Nanobody replacements at the surface of a YjzC family protein

The target is a YjzC family protein from Bacillaceae: MRDNTVGGVMMDNNEYREYRTGQGVPVSGSYICQSGKRTKLRKDDTFPACPDSGNETLWKHDTLPS

The starting nanobody, numbered sequentially along its chain: QVQLVESGGALVQPGGSLRLSCAASGFISSNAWMRWYRQAPGKEREWVAGMSSRTRMTSYEDSVKGRFTISRDDARNTVYLQMNSLKPEDTAVYYCNVLDYGEYWGQGTQVTVSS

All structures and effects on binding described here come from computation, not from experiment.

The first candidate makes three replacements in the nanobody's CDR3 loop: L99R, Y101F and G102D. L99 rests against the target's I32, K60 and L64 and hydrogen-bonds to K60 through its backbone, while Y101 grazes target T63 and L64, and G102 grazes L64. The combination is predicted to be damaging. It yields no reliable pose, and although arginine seems ill suited to a greasy patch beside a lysine, the blame cannot be assigned. The starting design remains the incumbent, the best so far.

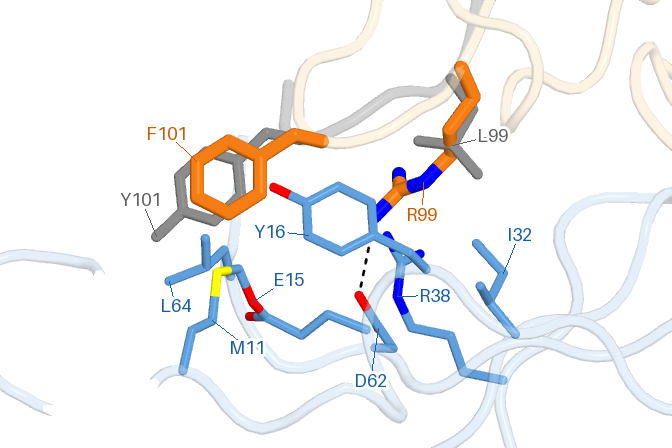
L99R and Y101F near target residues including I32 and L64, with old side chains in gray, new ones in orange and the target's residues in blue. In every panel, a dashed line is a polar contact in that particular model; a bond that most other predictions lack is treated as absent in the text.

In CDR2, T55G removes a side chain that hydrogen-bonds to the target's E18. The modelled interface deteriorates sharply, and the nanobody can no longer be placed with confidence. Glycine has no hydroxyl to offer the carboxylate and makes a loop more flexible, either of which could contribute.

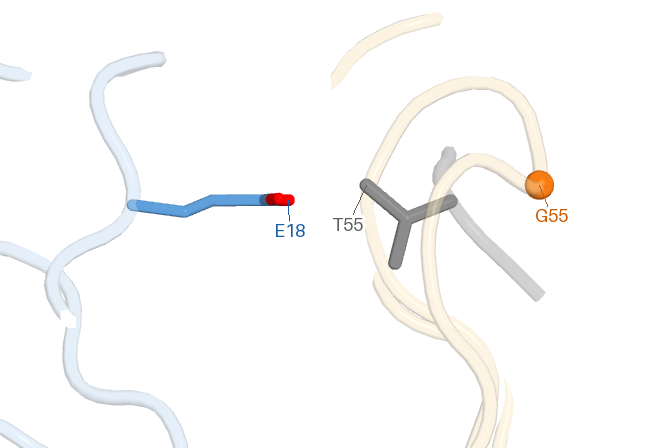
T55G beside the target's E18.

E103F puts an aromatic ring in place of a CDR3 glutamate that lies against target L64. This is predicted to diminish binding. Phenylalanine next to leucine sounds like a natural match, but no dependable pose emerges, so the contacts cannot explain the loss.

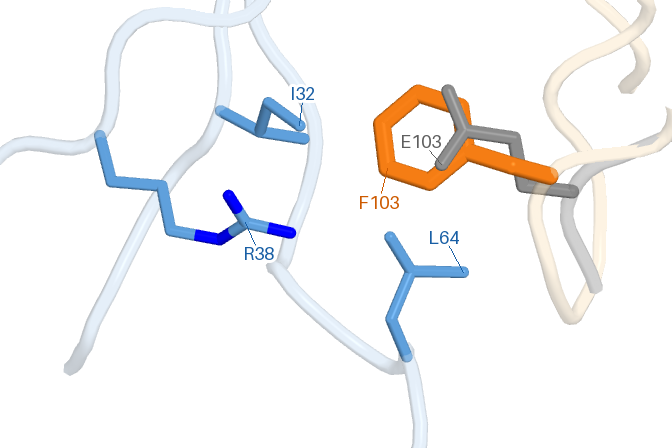
E103F laid onto the incumbent's pose, with target I32, R38 and L64.

Next comes Y101L alone, at the CDR3 tyrosine that only brushes the target's T63 and L64. The replacement is predicted to be advantageous. Leucine sits against T63 and forms a backbone hydrogen bond with it, suggesting that the loop now settles closer to this part of the target. Y101L is carried forward in the new incumbent.

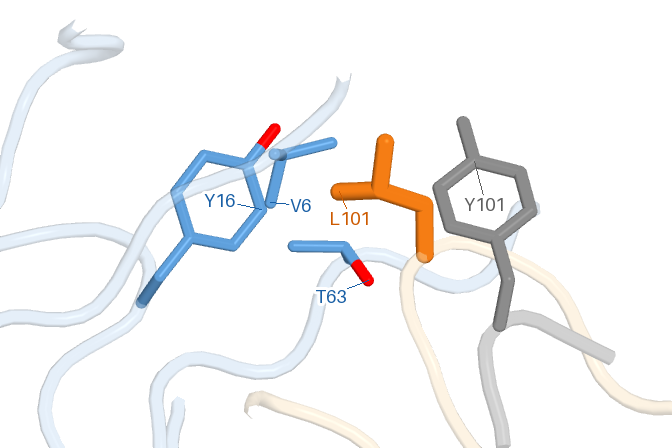
Y101L with target V6, Y16 and T63.

T55S trims a methyl group from the CDR2 threonine that bonds to target E18. Predicted binding is greatly diminished. Serine still makes the hydrogen bond, so that contact does not account for the result. The methyl may help hold the loop's shape in this particular sequence.

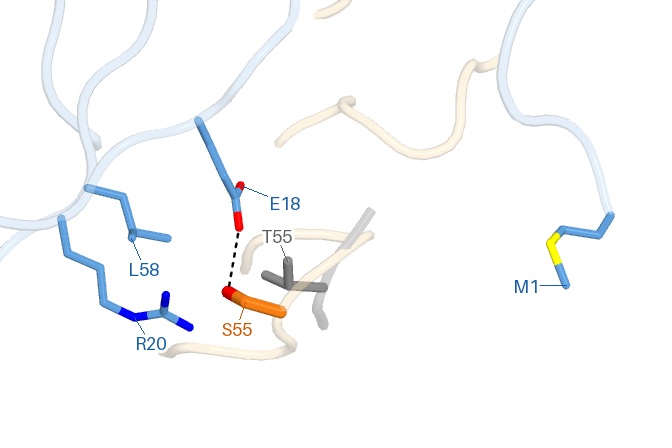
T55S with target E18, R20 and L58.

The following candidate combines R54Q and T55E in CDR2 with L101I in CDR3. R54 lightly touches target E18, T55 hydrogen-bonds to it, and L101 holds target T63. Together they are predicted to be very damaging, and no trustworthy pose is found. Removing a positive charge and adding a negative one beside E18 could cause repulsion, though the isoleucine may share the responsibility.

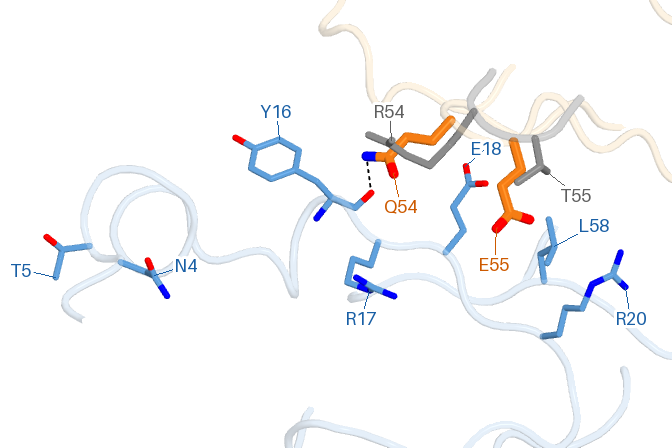
R54Q and T55E near target residues including R17, E18 and R20.

M57F changes a CDR2 methionine that, in the incumbent, leans on the target's L58. The modelled interface improves. Phenylalanine keeps L58 and also reaches target R20, Q34 and T57. A broad, rigid ring probably covers the leucine and the carbon portions of these polar neighbours better than a thin, flexible chain does. The incumbent now carries M57F and Y101L.

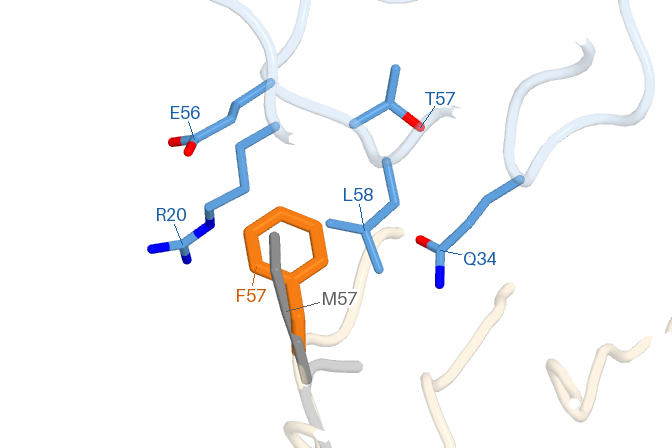
M57F among target R20, Q34, E56, T57 and L58.

With F57 in place, T55S is tried again, shortening the same partner of target E18. It is predicted to be highly damaging here too. The bond to E18 survives, but over in CDR3, L101 loses both its packing and its backbone bond with target T63. A small change in one loop may be shifting how the whole nanobody sits.

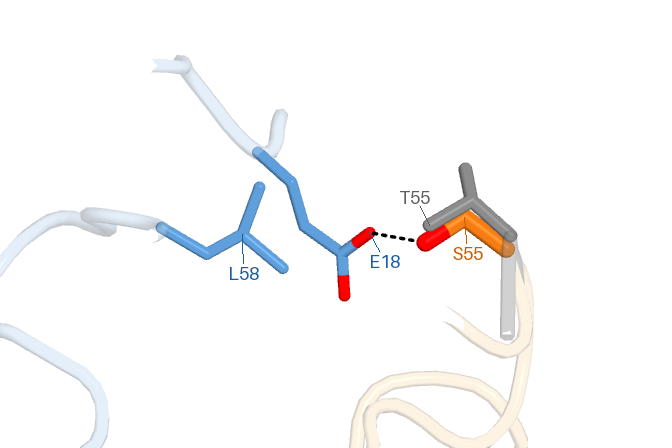
T55S with target E18 and L58.

Another candidate brings together S53A, T58K and L101Y. In CDR2, S53 has no consistent contact and T58 skims target Q34, while in CDR3, L101 packs and bonds with target T63. The modelled interface deteriorates badly. Neither A53 nor K58 holds on to the target, and Y101 only just reaches T63. That weakened contact may matter, but none of the three replacements is isolated.

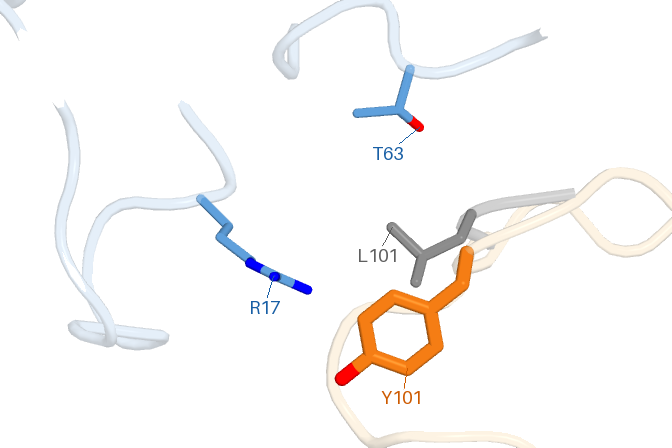
L101Y with target R17 and T63.

G50I adds a branched side chain at the start of CDR2, where glycine makes faint contact with target Q34. This is predicted to diminish binding severely, and it leaves no convincing pose. The nanobody's R35, W47 and S59 all gather around Q34, so there is probably little room for an isoleucine among them.

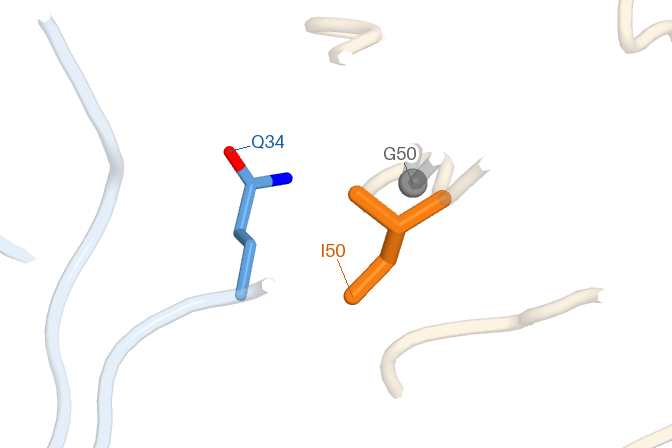
G50I beside the target's Q34.

T55G, F57P and L101Y are then made together, at the residues that bond to target E18, cover the patch around target L58, and hold target T63. The set is predicted to be strongly damaging. With no reliable pose, the cause is uncertain. Still, T55G was already costly alone in an earlier design, and proline both gives up the aromatic surface and restricts the backbone.

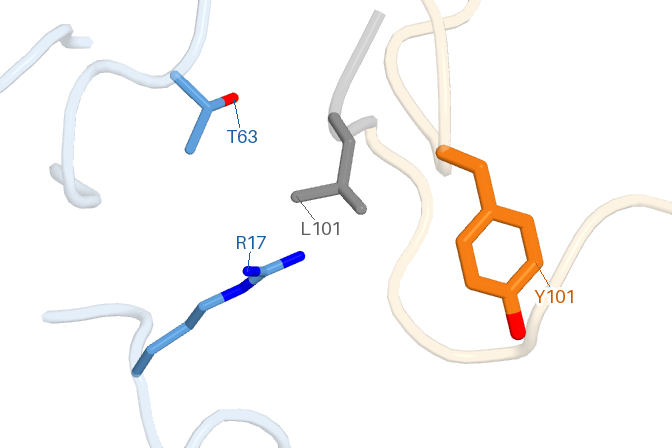
L101Y laid onto the incumbent's pose, with target R17 and T63.

S53L places a larger, hydrophobic side chain at a CDR2 position with no lasting target contact. It is predicted to be tolerated, with essentially no change in binding. Leucine finds no steady partner either, which likely explains the indifference. The incumbent keeps its serine.

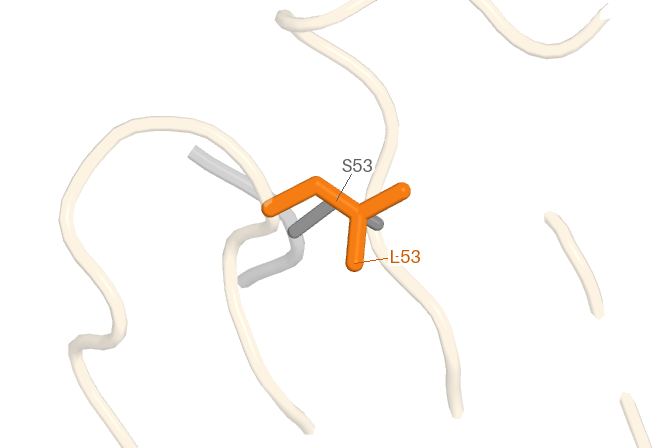
S53L, with no target residue close enough to be drawn.

In CDR1, W33Y exchanges one aromatic residue for another. The tryptophan hydrogen-bonds to target E18 and lies across target I32, C33, Q34, L58, W59 and K60. The modelled interface deteriorates drastically, and the pose becomes unreliable. Tyrosine is smaller and carries its hydrogen-bond donor in a different place, so it probably cannot fill this site and reach E18 as the indole does.

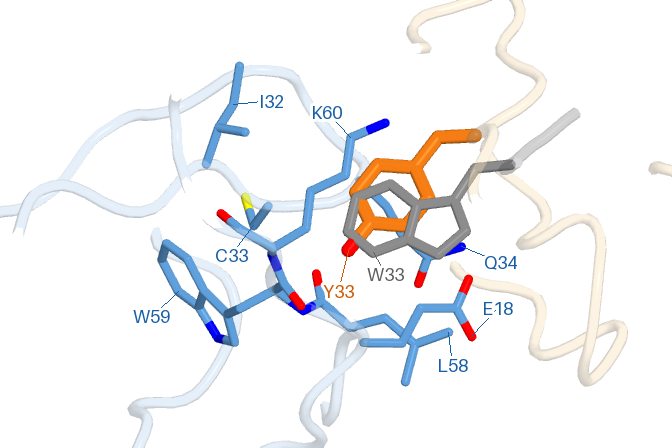
W33Y with target E18, I32, C33, Q34, L58, W59 and K60.

L99I moves the branch point of the CDR3 leucine that nestles against target I32, K60 and L64. A large drop in binding is predicted. Isoleucine retains the backbone bond to K60 and the contact with L64, but it no longer packs against I32 or K60, and the nanobody's L101 stops packing against target T63. The two side chains are isomers, so shape appears to count here as well as hydrophobicity.

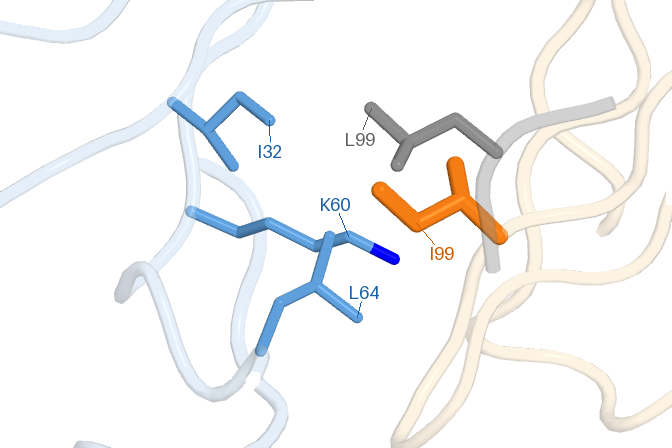
L99I with target I32, K60 and L64.

R35S shortens the CDR1 arginine that hydrogen-bonds to the backbone of target Q34. The replacement is predicted to be damaging. Serine makes only glancing contact with Q34, presumably because it is too short to deliver a hydrogen bond across that gap.

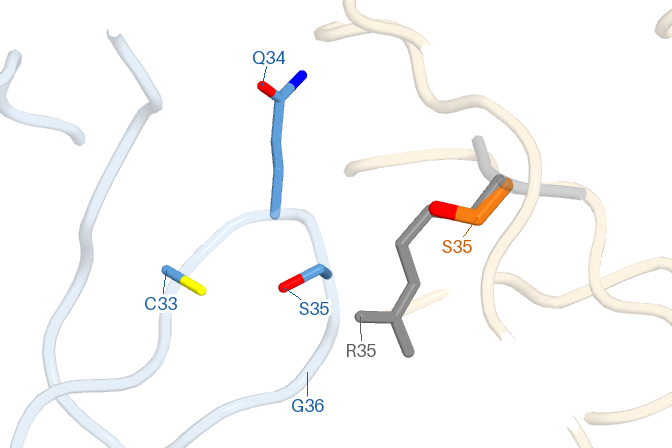
R35S with target C33, Q34, S35 and G36.

D100Y replaces a CDR3 aspartate that sits at the fringe of target K60 and T63. This is predicted to diminish binding substantially. The tyrosine does gain packing against target Y16, so a new contact is no guarantee of a better design. The aspartate's charge may complement K60 or support the loop, but the contacts do not settle the question.

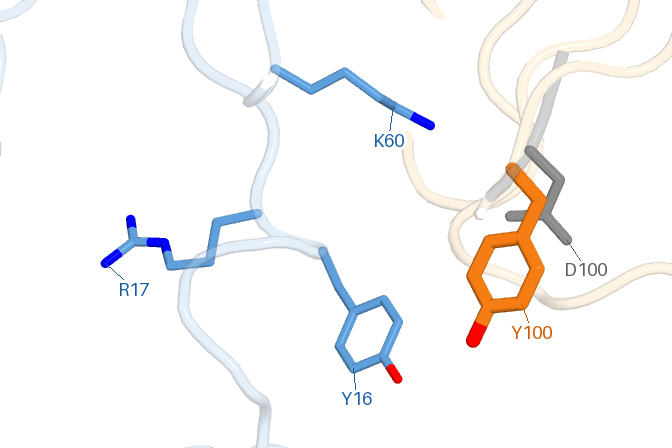
D100Y with target Y16, R17 and K60.

The next candidate combines S53I, T55S and L101Y. S53 has no steady partner, T55 bonds to target E18, and L101 packs and bonds with target T63. The combination is predicted to boost binding, and all three replacements join F57 in the new incumbent. I53 remains without a stable contact and S55 keeps the bond to E18. Y101, the starting residue restored, now packs against target Y16 while keeping the backbone bond to T63.

T55S was costly both times it was made alone, and L101Y appeared in two losing combinations, so their effects seem to depend on the surrounding sequence. Isoleucine might reshape CDR2 in a way that suits serine, but no single replacement can be given the credit.

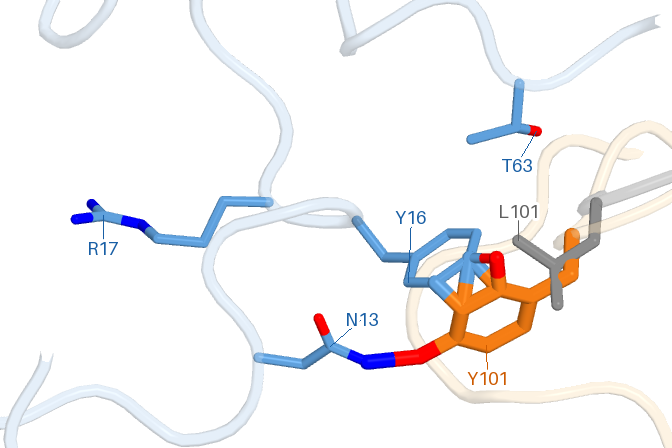
L101Y with target N13, Y16, R17 and T63.

S55N swaps the hydroxyl that now bonds to target E18 for a longer amide. The modelled interface deteriorates. Asparagine bonds to E18 as well, but the nanobody's W33 loses its own bond to that glutamate. The amide may draw E18 into an orientation that no longer serves the tryptophan.

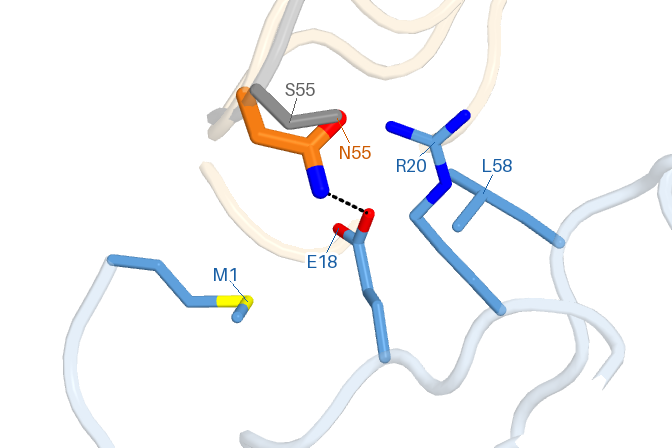
S55N with target E18, R20 and L58.

F57L, T58S and S59N alter a continuous stretch of CDR2. F57 covers target R20, Q34, E56, T57 and L58, T58 brushes Q34, and S59 hydrogen-bonds to Q34. The trio is predicted to be damaging, so the incumbent stays. S58 still brushes Q34, and N59 keeps the bond and adds some packing, but L57 reaches only R20 and L58. The smaller footprint at position 57 is a plausible cause, though it is not tested separately.

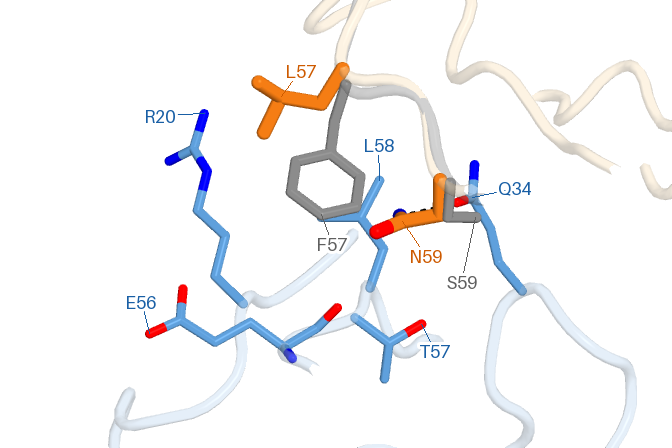
F57L and S59N with target R20, Q34, E56, T57 and L58.

The best design overall differs from the start by S53I, T55S and M57F, with position 101 back at tyrosine: QVQLVESGGALVQPGGSLRLSCAASGFISSNAWMRWYRQAPGKEREWVAGMSIRSRFTSYEDSVKGRFTISRDDARNTVYLQMNSLKPEDTAVYYCNVLDYGEYWGQGTQVTVSS

It is predicted to bind far better than the starting nanobody, although its modelled interface is only moderately confident.

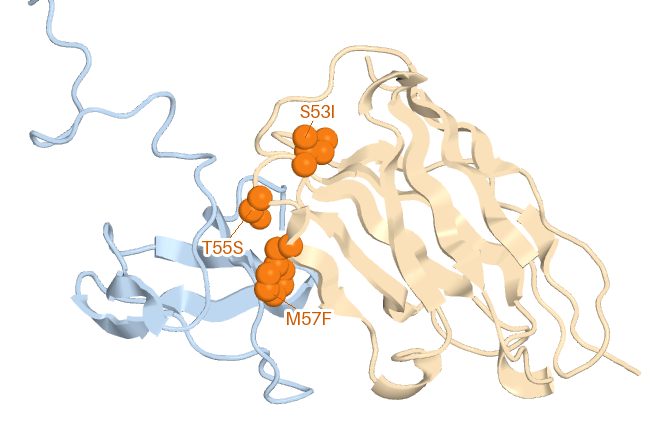
The whole final complex, with the target in pale blue, the nanobody in pale orange and the side chains that differ from the start as orange spheres.

For this target, the predictions favor a nanobody built around three well-fitted hydrophobic side chains. Tryptophan at 33 spans the target's I32 to Q34 and L58 to K60, leucine at 99 fits against I32, K60 and L64, and phenylalanine at 57 covers the patch around R20 and L58. At position 101, both leucine and tyrosine can serve, and the favored designs make a backbone bond from there to target T63. In the best design, Y101 and N31 also pack against target Y16.

The polar contacts centre on two target residues. E18 takes hydrogen bonds from the nanobody's W33, S52 and a small hydroxyl residue at 55, where serine is favored only in the company of I53 and Y101. Q34 is held by the long arginine at 35, together with W47 and S59. Elsewhere, the nanobody's D62 bonds to target N55, and its E103 rests on target L64.

The predictions argue against bulk at position 50, glycine or asparagine at 55, a short side chain at 35, and aromatic replacements for D100 or E103. They also discourage the seemingly mild W33Y and L99I, at sites where the exact shape of the side chain appears to matter.